Student: The target is a VapC family toxin of a type II toxin-antitoxin system, from Cyanophyceae.

Target sequence: MSIITKLELIVGCRNKQELDSLDKFLRQFSIIQLNAQISLKAEQLMGSYYLSHGLLIPDALIAATAIENQIPLLSKNQRDYRFISELNLLKYP

Starting minibinder: NPALPLIDVFIEVMGDLSVKTLKRVASTLADTVQVQVHIENKNLSKKKIKELAKLADKVQKSVRNKKKVAKAAKKLKKFVKEVL

Predicted structure:
């Protein structure tokens, strides 16, 4: 799981009890931190796809994490990712 | 396989989550389980891939009723056990 996805889930919590319960769930994941390689890839993706497709910064960081770690991504938001040729985007069934 | 422990922890904590947070967590569960099954069983038939997706989608669509979410998550777990 990208650190970006973890942070997006945390932002949804309204109180400490909800955050503590979410943390139990998140502990099941290996959290992939940002590094220089991921940041440079996200910059490249933004440069390649912002003007043509409106690529959002969180999505660029999520895609860059998946690309640099050579892991597949599944998302209902196929339209947000399907134009990124380097990304192993699993087809949504 | 991390998919089965993930479903178990989801069932454990889902009651403490607001509907808004539960919707996001259920979406994350659904996507992660499908990715993990894809990685672990690359020979899974198209019919079983579609069934997995339907079971995962049912969890997400049930988030407004905690009893339905728990039932859907248990069905998803049973199916994942069968295909792994």
């Amino acid at each position: 799981m990208s650190i970006i996805t973890k942070l997006e889930l945390i932002v949804g919590c309204r109180n400490k009890q909800e955050l503590d319960s979410l943390d139990k769930f998140l502990r099941q994941f290996s959290i992939i931190q940002l590094n220089a390689q991921i940041s440079l890839k996200a910059e490249q993706l933004m440069g390649s796809y912002y003007l043509s497709h409106g690529l959002l910064i969180p999505d660029a960081l999520i895609a860059a994490t998946a690309i640099e770690n050579q892991i597949p991504l599944l998302s209902k938001n196929q339209r947000d990712y399907r134009f990124i040729s380097e990304l192993n985007l699993l087809k949504y069934p | 396989n991390p998919a089965l422990p993930l479903i178990d922890v989801f069932i454990e904590v889902m009651g403490d989550l607001s509907v808004k947070t539960l919707k996001r967590v259920a979406s994350t569960l659904a996507d992660t389980v499908q990715v993990q099954v894809h990685i672990e069983n690359k020979n899974l038939s198209k019919k079983k891939i579609k069934e997995l997706a339907k079971l995962a989608d049912k969890v997400q669509k049930s988030v407004r009723n905690k009893k339905k979410v728990a039932k859907a998550a248990k069905k998803l777990k049973k199916f994942v056990k069968e295909v792994l």

Tutor: The structures and binding effects we discuss may be plausible, but all are computed and none is measured.

Student: The first mutant is V9→E + F10→V + D31→Q. What do those binder residues touch, and how does it fare?

Tutor: In helix 1, V9 rests against target K24, F25 and Q28, and F10 against target F25. D31, in helix 2, grazes target L74, S75 and Y92. The mutant scores below the parent sequence, here the starting design. Both helix 1 positions keep their partners and Q31 stays peripheral, but binder L6 loses target F25. Thinner hydrophobic cover over that ring may be the cost, though no swap is isolated.

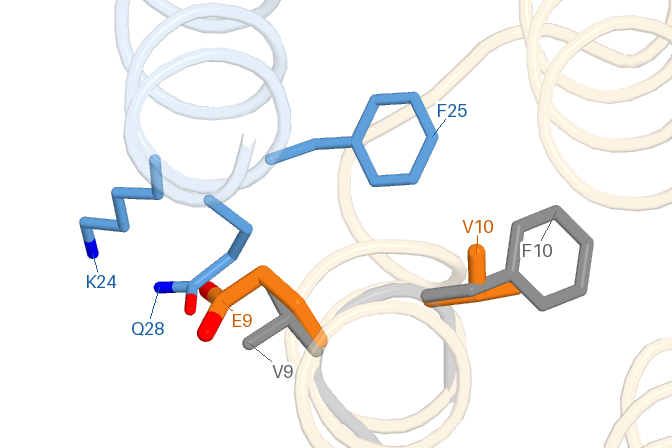
V9→E and F10→V beside target K24, F25 and Q28, with old side chains gray, new ones orange and target residues blue. These views use one predicted model apiece and draw its polar contacts as dashes; only those that persist from model to model count as bonds in the text.

Student: What about L6→V + L17→H + T21→Q?

Tutor: L6 lies against target F25, Q28 and F29, while the loop residue L17 skims target E18, S21 and L22. T21, in helix 2, hydrogen-bonds to target E18 and the G12 backbone. This scores far below the parent sequence, with no reliable placement of the binder. Shortening a hydrophobic contact or lengthening a snug hydrogen-bond partner could each contribute.

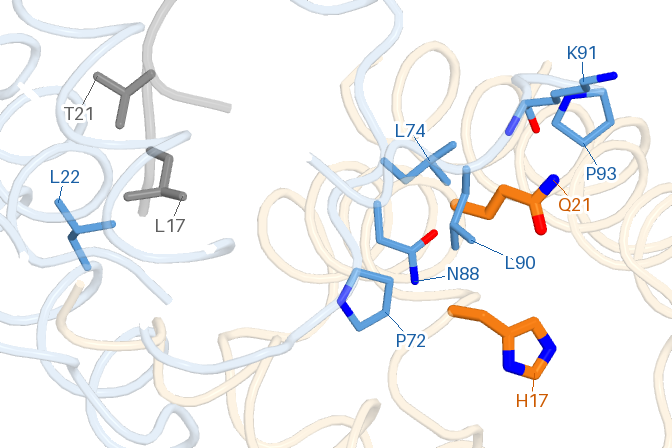
T21→Q and L17→H, overlaid on the parent's pose, with target L22, P72, L74, N88, L90, K91 and P93.

Student: And L6→R + R24→K + A53→E?

Tutor: L6 has those same partners, R24 in helix 2 hydrogen-bonds to the backbone of target E8, and A53 in helix 3 meets target P93. The result is far below the parent sequence, and the docking is too uncertain to read contacts from. Putting charges at two nonpolar contacts is a possible cause.

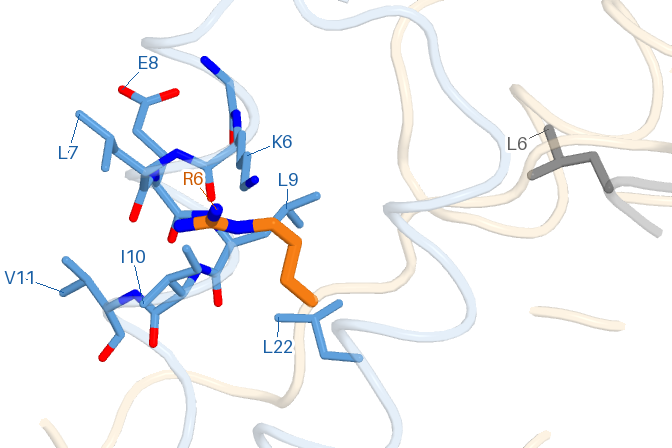
L6→R, overlaid on the parent's pose, with target T5 through V11 and L22.

Student: What does P5→L do alone?

Tutor: P5, in helix 1, only brushes target Q28. The mutant scores about level with the parent sequence, which stays. Leucine makes the same glancing contact, so its larger hydrophobic surface apparently finds little to bury.

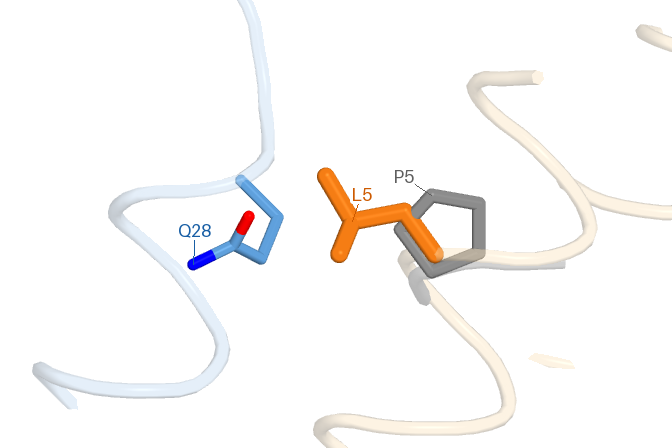
P5→L next to target Q28.

Student: How about P5→Q + V13→R + D16→N?

Tutor: Further along helix 1 from P5, V13 sits against target S21 and K24, and D16 hydrogen-bonds to target S21. This one falls far below the parent sequence. Q5 hydrogen-bonds to target Q28, N16 keeps the S21 bond, and R13 forms a salt bridge with target D20, but also comes near the like charge of target K24. The binder shifts, loosening helix 2 from target L9, E18 and L74. The new bonds seem not to repay that displacement.

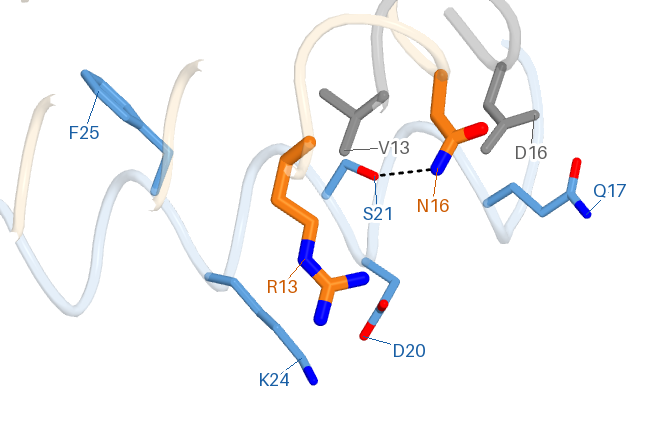
V13→R and D16→N with target Q17, D20, S21, K24 and F25.

Student: What happens with T28→S?

Tutor: T28, in helix 2, nestles against target L9 and F29. The mutant scores below the parent sequence. Serine only grazes target M1 and L9, and binder V35 loses target L74. Since serine keeps the hydroxyl and lacks only a methyl group, that methyl probably fills useful hydrophobic space.

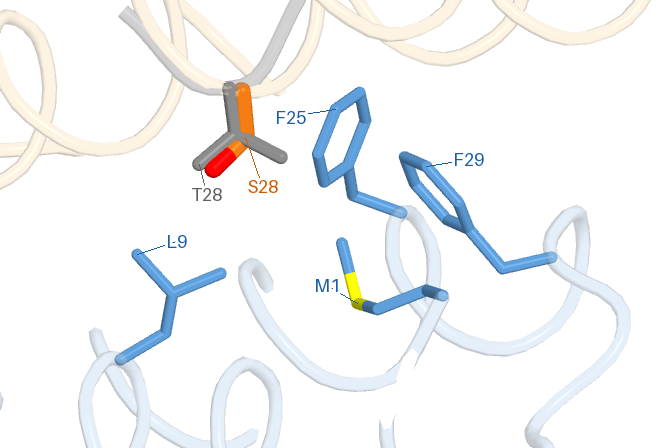
T28→S among target M1, L9, F25 and F29.

Student: And D16→Y?

Tutor: D16 touches and hydrogen-bonds to target S21. The score is essentially unchanged, so the parent sequence stays. Tyrosine gives up that bond and just skims target Q17, E18 and S21, while binder R24 gains contact with target L9. The aspartate's bond appears dispensable.

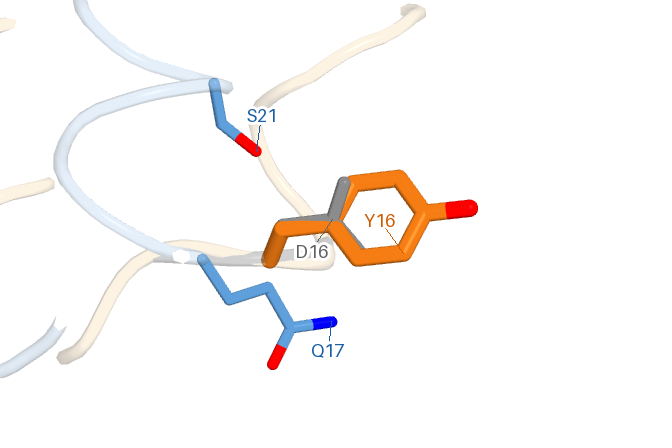
D16→Y near target Q17 and S21.

Student: How does L6→M + R24→L + D31→Y do?

Tutor: L6 covers target F25, Q28 and F29, R24 bonds to the target's E8 backbone, and D31 hardly reaches the target. It comes out about even with the parent sequence and is not kept. M6 retains target Q28 and F29, L24 loses the hydrogen bond, and Y31 lies along target L74, S75 and K76. Binder Q60 also loses its bond to target K76. Gains and losses may cancel.

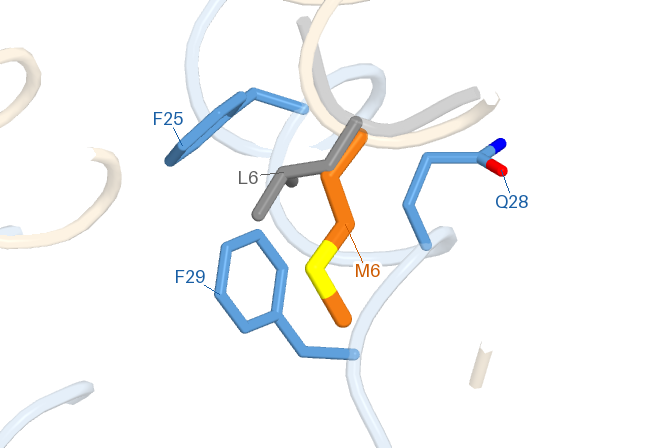
L6→M with target F25, Q28 and F29.

Student: What of R24→V + L29→A + I39→N?

Tutor: Besides R24's backbone bond, helix 2 uses L29 against target F25 and I39 against target P72. The mutant lands below the parent sequence. V24 meets target L9 and A29 still reaches target F25, but N39 has no lasting partner. Binder T28, Q34 and H38 lose target L9, L74 and L90, respectively. Despite new hydrogen bonds elsewhere, helix 2 seems less well seated.

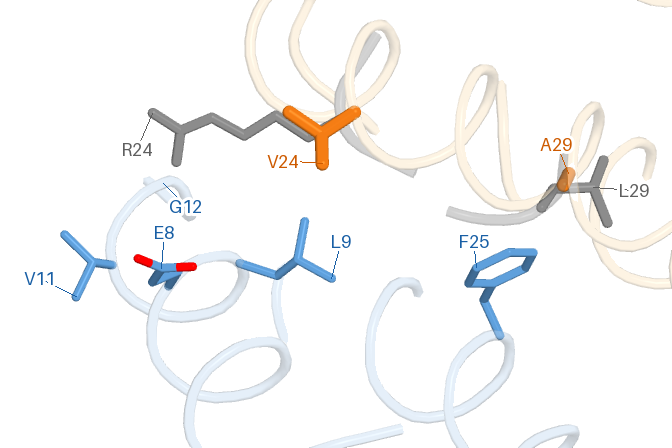
R24→V and L29→A with target E8, L9, V11, G12 and F25.

Student: And V25→L + L29→S + A53→V?

Tutor: V25 and L29 both press on target F25 from helix 2, and A53 touches target P93. This scores far below the parent sequence, and no trustworthy binding arrangement emerges. Extra bulk at one contact with F25 and a small polar group at another might spoil the fit, but that is a guess.

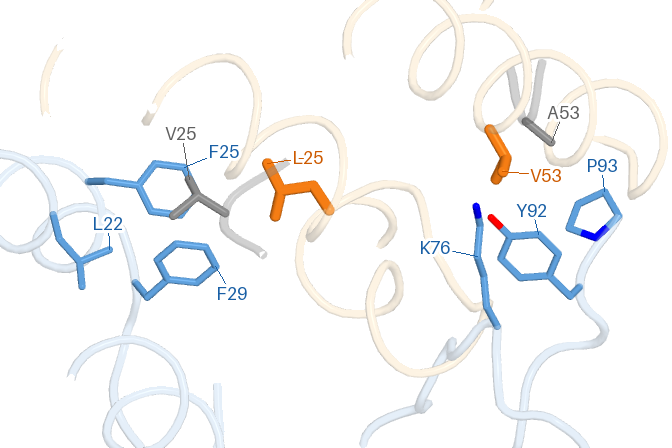
V25→L and A53→V, overlaid on the parent's pose, with target L22, F25, F29, K76, Y92 and P93.

Student: What about F10→W + L17→V + I49→V?

Tutor: F10 contacts target F25, L17 skims target E18, S21 and L22, and I49 in helix 3 touches target P93. The score drops far below that of the parent sequence. W10 keeps target F25 and V17 meets target S21, but V49 lets go. Binder L6, V9 and V13 lose target F25, K24 and S21, respectively, so the larger tryptophan may be pushing helix 1 away.

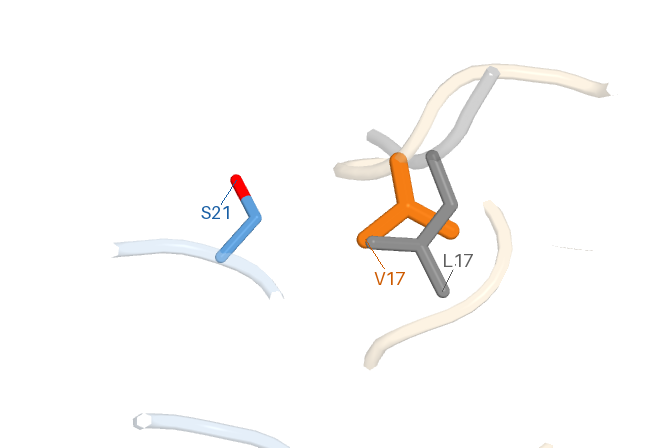
L17→V beside target S21, with the old binder overlaid on the new pose.

Student: How does G15→P + L17→F + D31→E fare?

Tutor: G15, late in helix 1, has no regular target partner, and L17 and D31 make only glancing contacts. This scores above the parent sequence and replaces it. P15 still stays clear of the target, but F17 settles against target E18, S21 and L22. E31 reaches target L74 and hydrogen-bonds to the K76 backbone. Both larger side chains plausibly close gaps, though the credit belongs to the set.

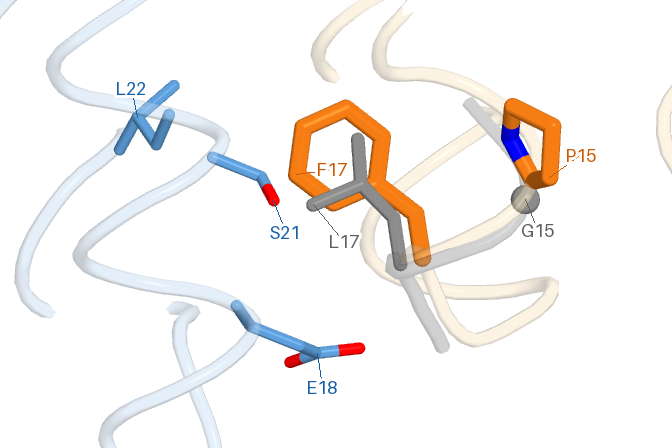
L17→F and G15→P with target E18, S21 and L22.

Student: On that new parent, what about V25→I + A53→K + Q60→E?

Tutor: V25 touches target F25, A53 touches target P93, and Q60 in helix 3 hydrogen-bonds to target K76. The mutant scores below the parent sequence. I25 adds target L22, K53 adds target Y92 and a bond to the P93 backbone, and E60 forms a salt bridge with target K76. Binder V13 loses target S21 and E31 loses target L74, but the contacts do not clearly explain the decline.

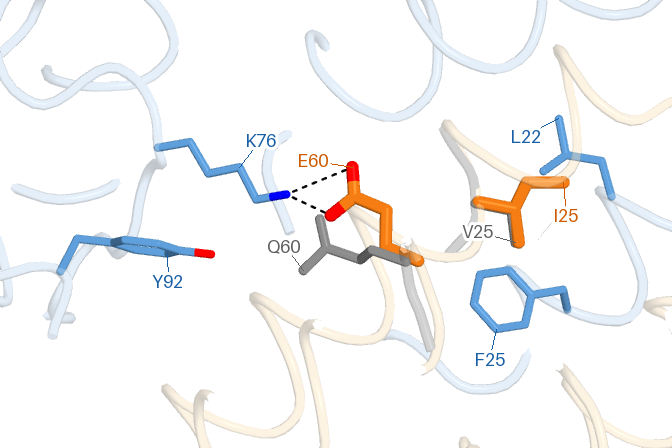
V25→I and Q60→E with target L22, F25, K76 and Y92.

Student: And V13→I?

Tutor: V13 rests against target S21 and K24. The mutant roughly ties with the parent sequence, which stays. Isoleucine additionally reaches target F25, as does binder T28, but binder E12 loses a salt bridge with target K24. That looks like an even trade.

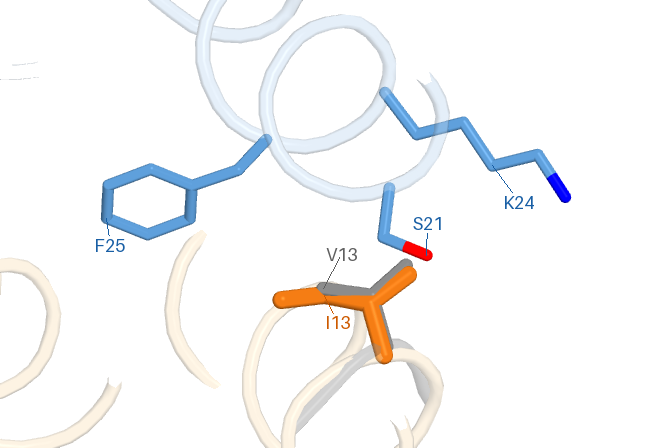
V13→I with target S21, K24 and F25.

Student: What does L29→F do?

Tutor: L29 is among the binder side chains surrounding target F25. This swap scores below the parent sequence. The new ring finds no additional partner, and binder V13 loses target S21, although R24 gains target G12. Leucine probably fits this crowded spot better than a rigid aromatic ring.

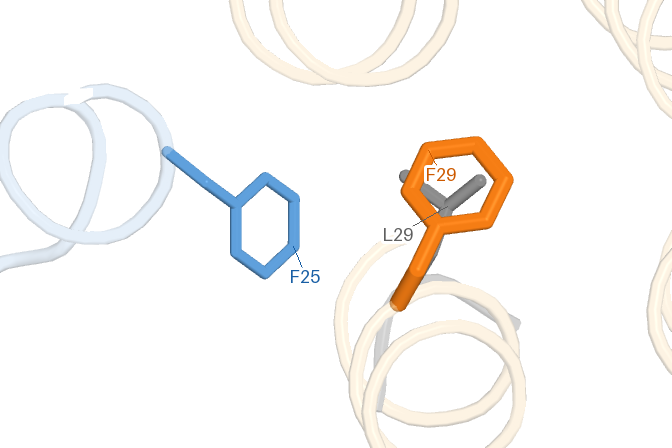
L29→F against target F25.

Student: How about H38→R?

Tutor: H38, in helix 2, leans on target L90. The mutant scores above the parent sequence and takes its place. Arginine keeps that contact and hydrogen-bonds to the backbone of target K91. Binder Q34 and D57 gain bonds to target Y92, while E31 loses target L74 and Q60 its bond to target K76. A long hydrogen-bond donor seems well suited to the exposed backbone of the target's tail.

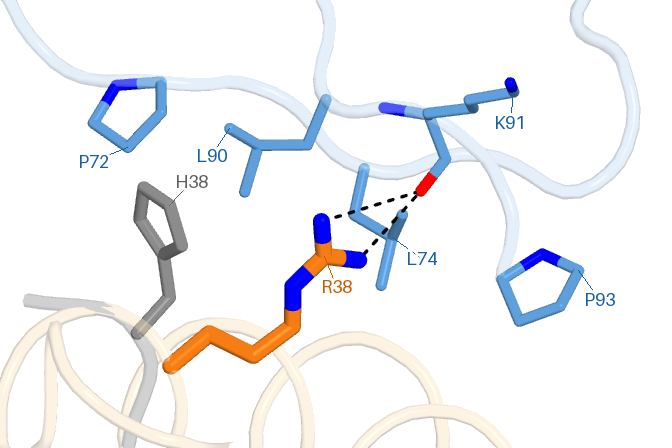
H38→R with target P72, L74, L90, K91 and P93.

Student: With R38 in place, what of T28→A + T32→I + K50→P?

Tutor: T28 contacts target L9 and F29, T32 in the same helix contacts target F29, and K50 in helix 3 touches target P93. It scores below the parent sequence. I32 adds target M1, but A28 only grazes target M1 and L9, and P50 mostly withdraws from target P93. The loss at binder position 28 echoes the serine mutant, and proline may also strain helix 3.

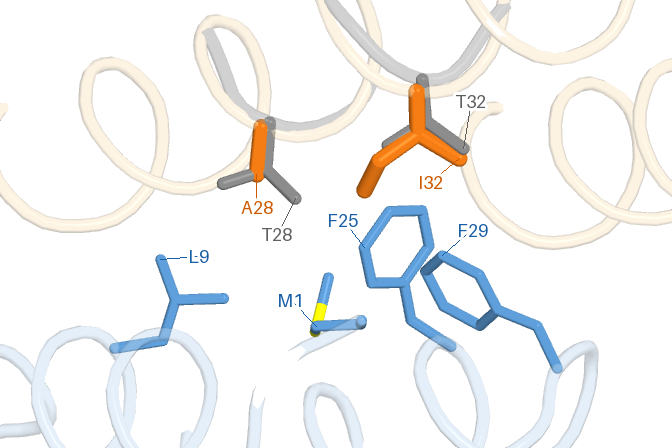
T28→A and T32→I with target M1, L9, F25 and F29.

Student: And D16→N + T32→S + V35→K?

Tutor: D16 bonds to target S21, T32 touches target F29, and V35 in helix 2 touches target L74. This mutant scores above the parent sequence and is carried forward. N16 bonds to both target Q17 and S21, and S32 keeps target F29. K35 lies along target P72 and L74 and bonds to the P72 backbone. Binder R38 trades target L90 for a bond to the P93 backbone, while T28 loses target F29 and D57 its salt bridge with target K76. The added hydrogen bonds may outweigh those losses, but no swap is isolated.

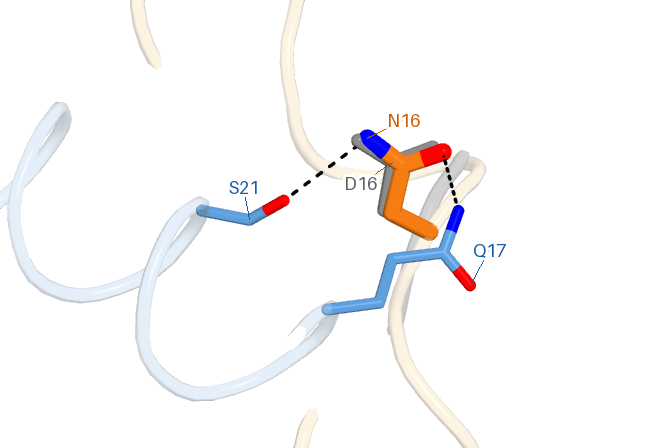
D16→N with target Q17 and S21.

Student: Which design is best overall?

Tutor: That last mutant, which scores far above the starting design and has a confidently predicted interface. It carries G15→P + D16→N + L17→F + D31→E + T32→S + V35→K + H38→R.

Final sequence: NPALPLIDVFIEVMPNFSVKTLKRVASTLAESVQKQVRIENKNLSKKKIKELAKLADKVQKSVRNKKKVAKAAKKLKKFVKEVL

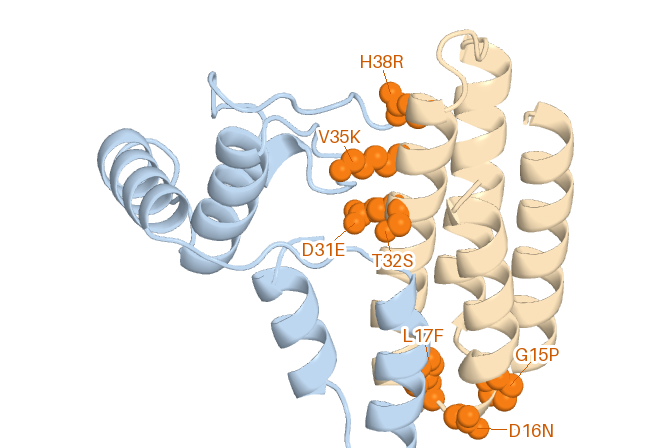
The whole final complex, with the target pale blue, the binder pale orange and side chains that differ from the start as orange spheres.

Student: So what does this target want from a binder?

Tutor: The predictions favor a close-fitting hydrophobic patch around target F25, made by binder L6, V9, F10, V25 and L29. Beside it, they favor valine or isoleucine at binder position 13 and threonine at 28, against target L9. Binder S18 and T21 hold target E18 by hydrogen bonds, while I39 covers target P72, and I49, K50 and A53 cover target P93.

The predicted gains come at the edges. Arginine at binder position 38, reaching the backbone of the target's tail, has the clearest support. Phenylalanine at 17, asparagine at 16, glutamate at 31 and lysine at 35 are favored only as members of combinations. Together they suggest filling loose spots and pairing long polar side chains with exposed target backbone.

The predictions argue against shrinking binder T28 or making L29 aromatic. Less directly, they discourage charge or added bulk in the patch around target F25, and arginine at binder position 13, next to target K24. A new salt bridge is no guarantee of better predicted binding when existing contacts slip.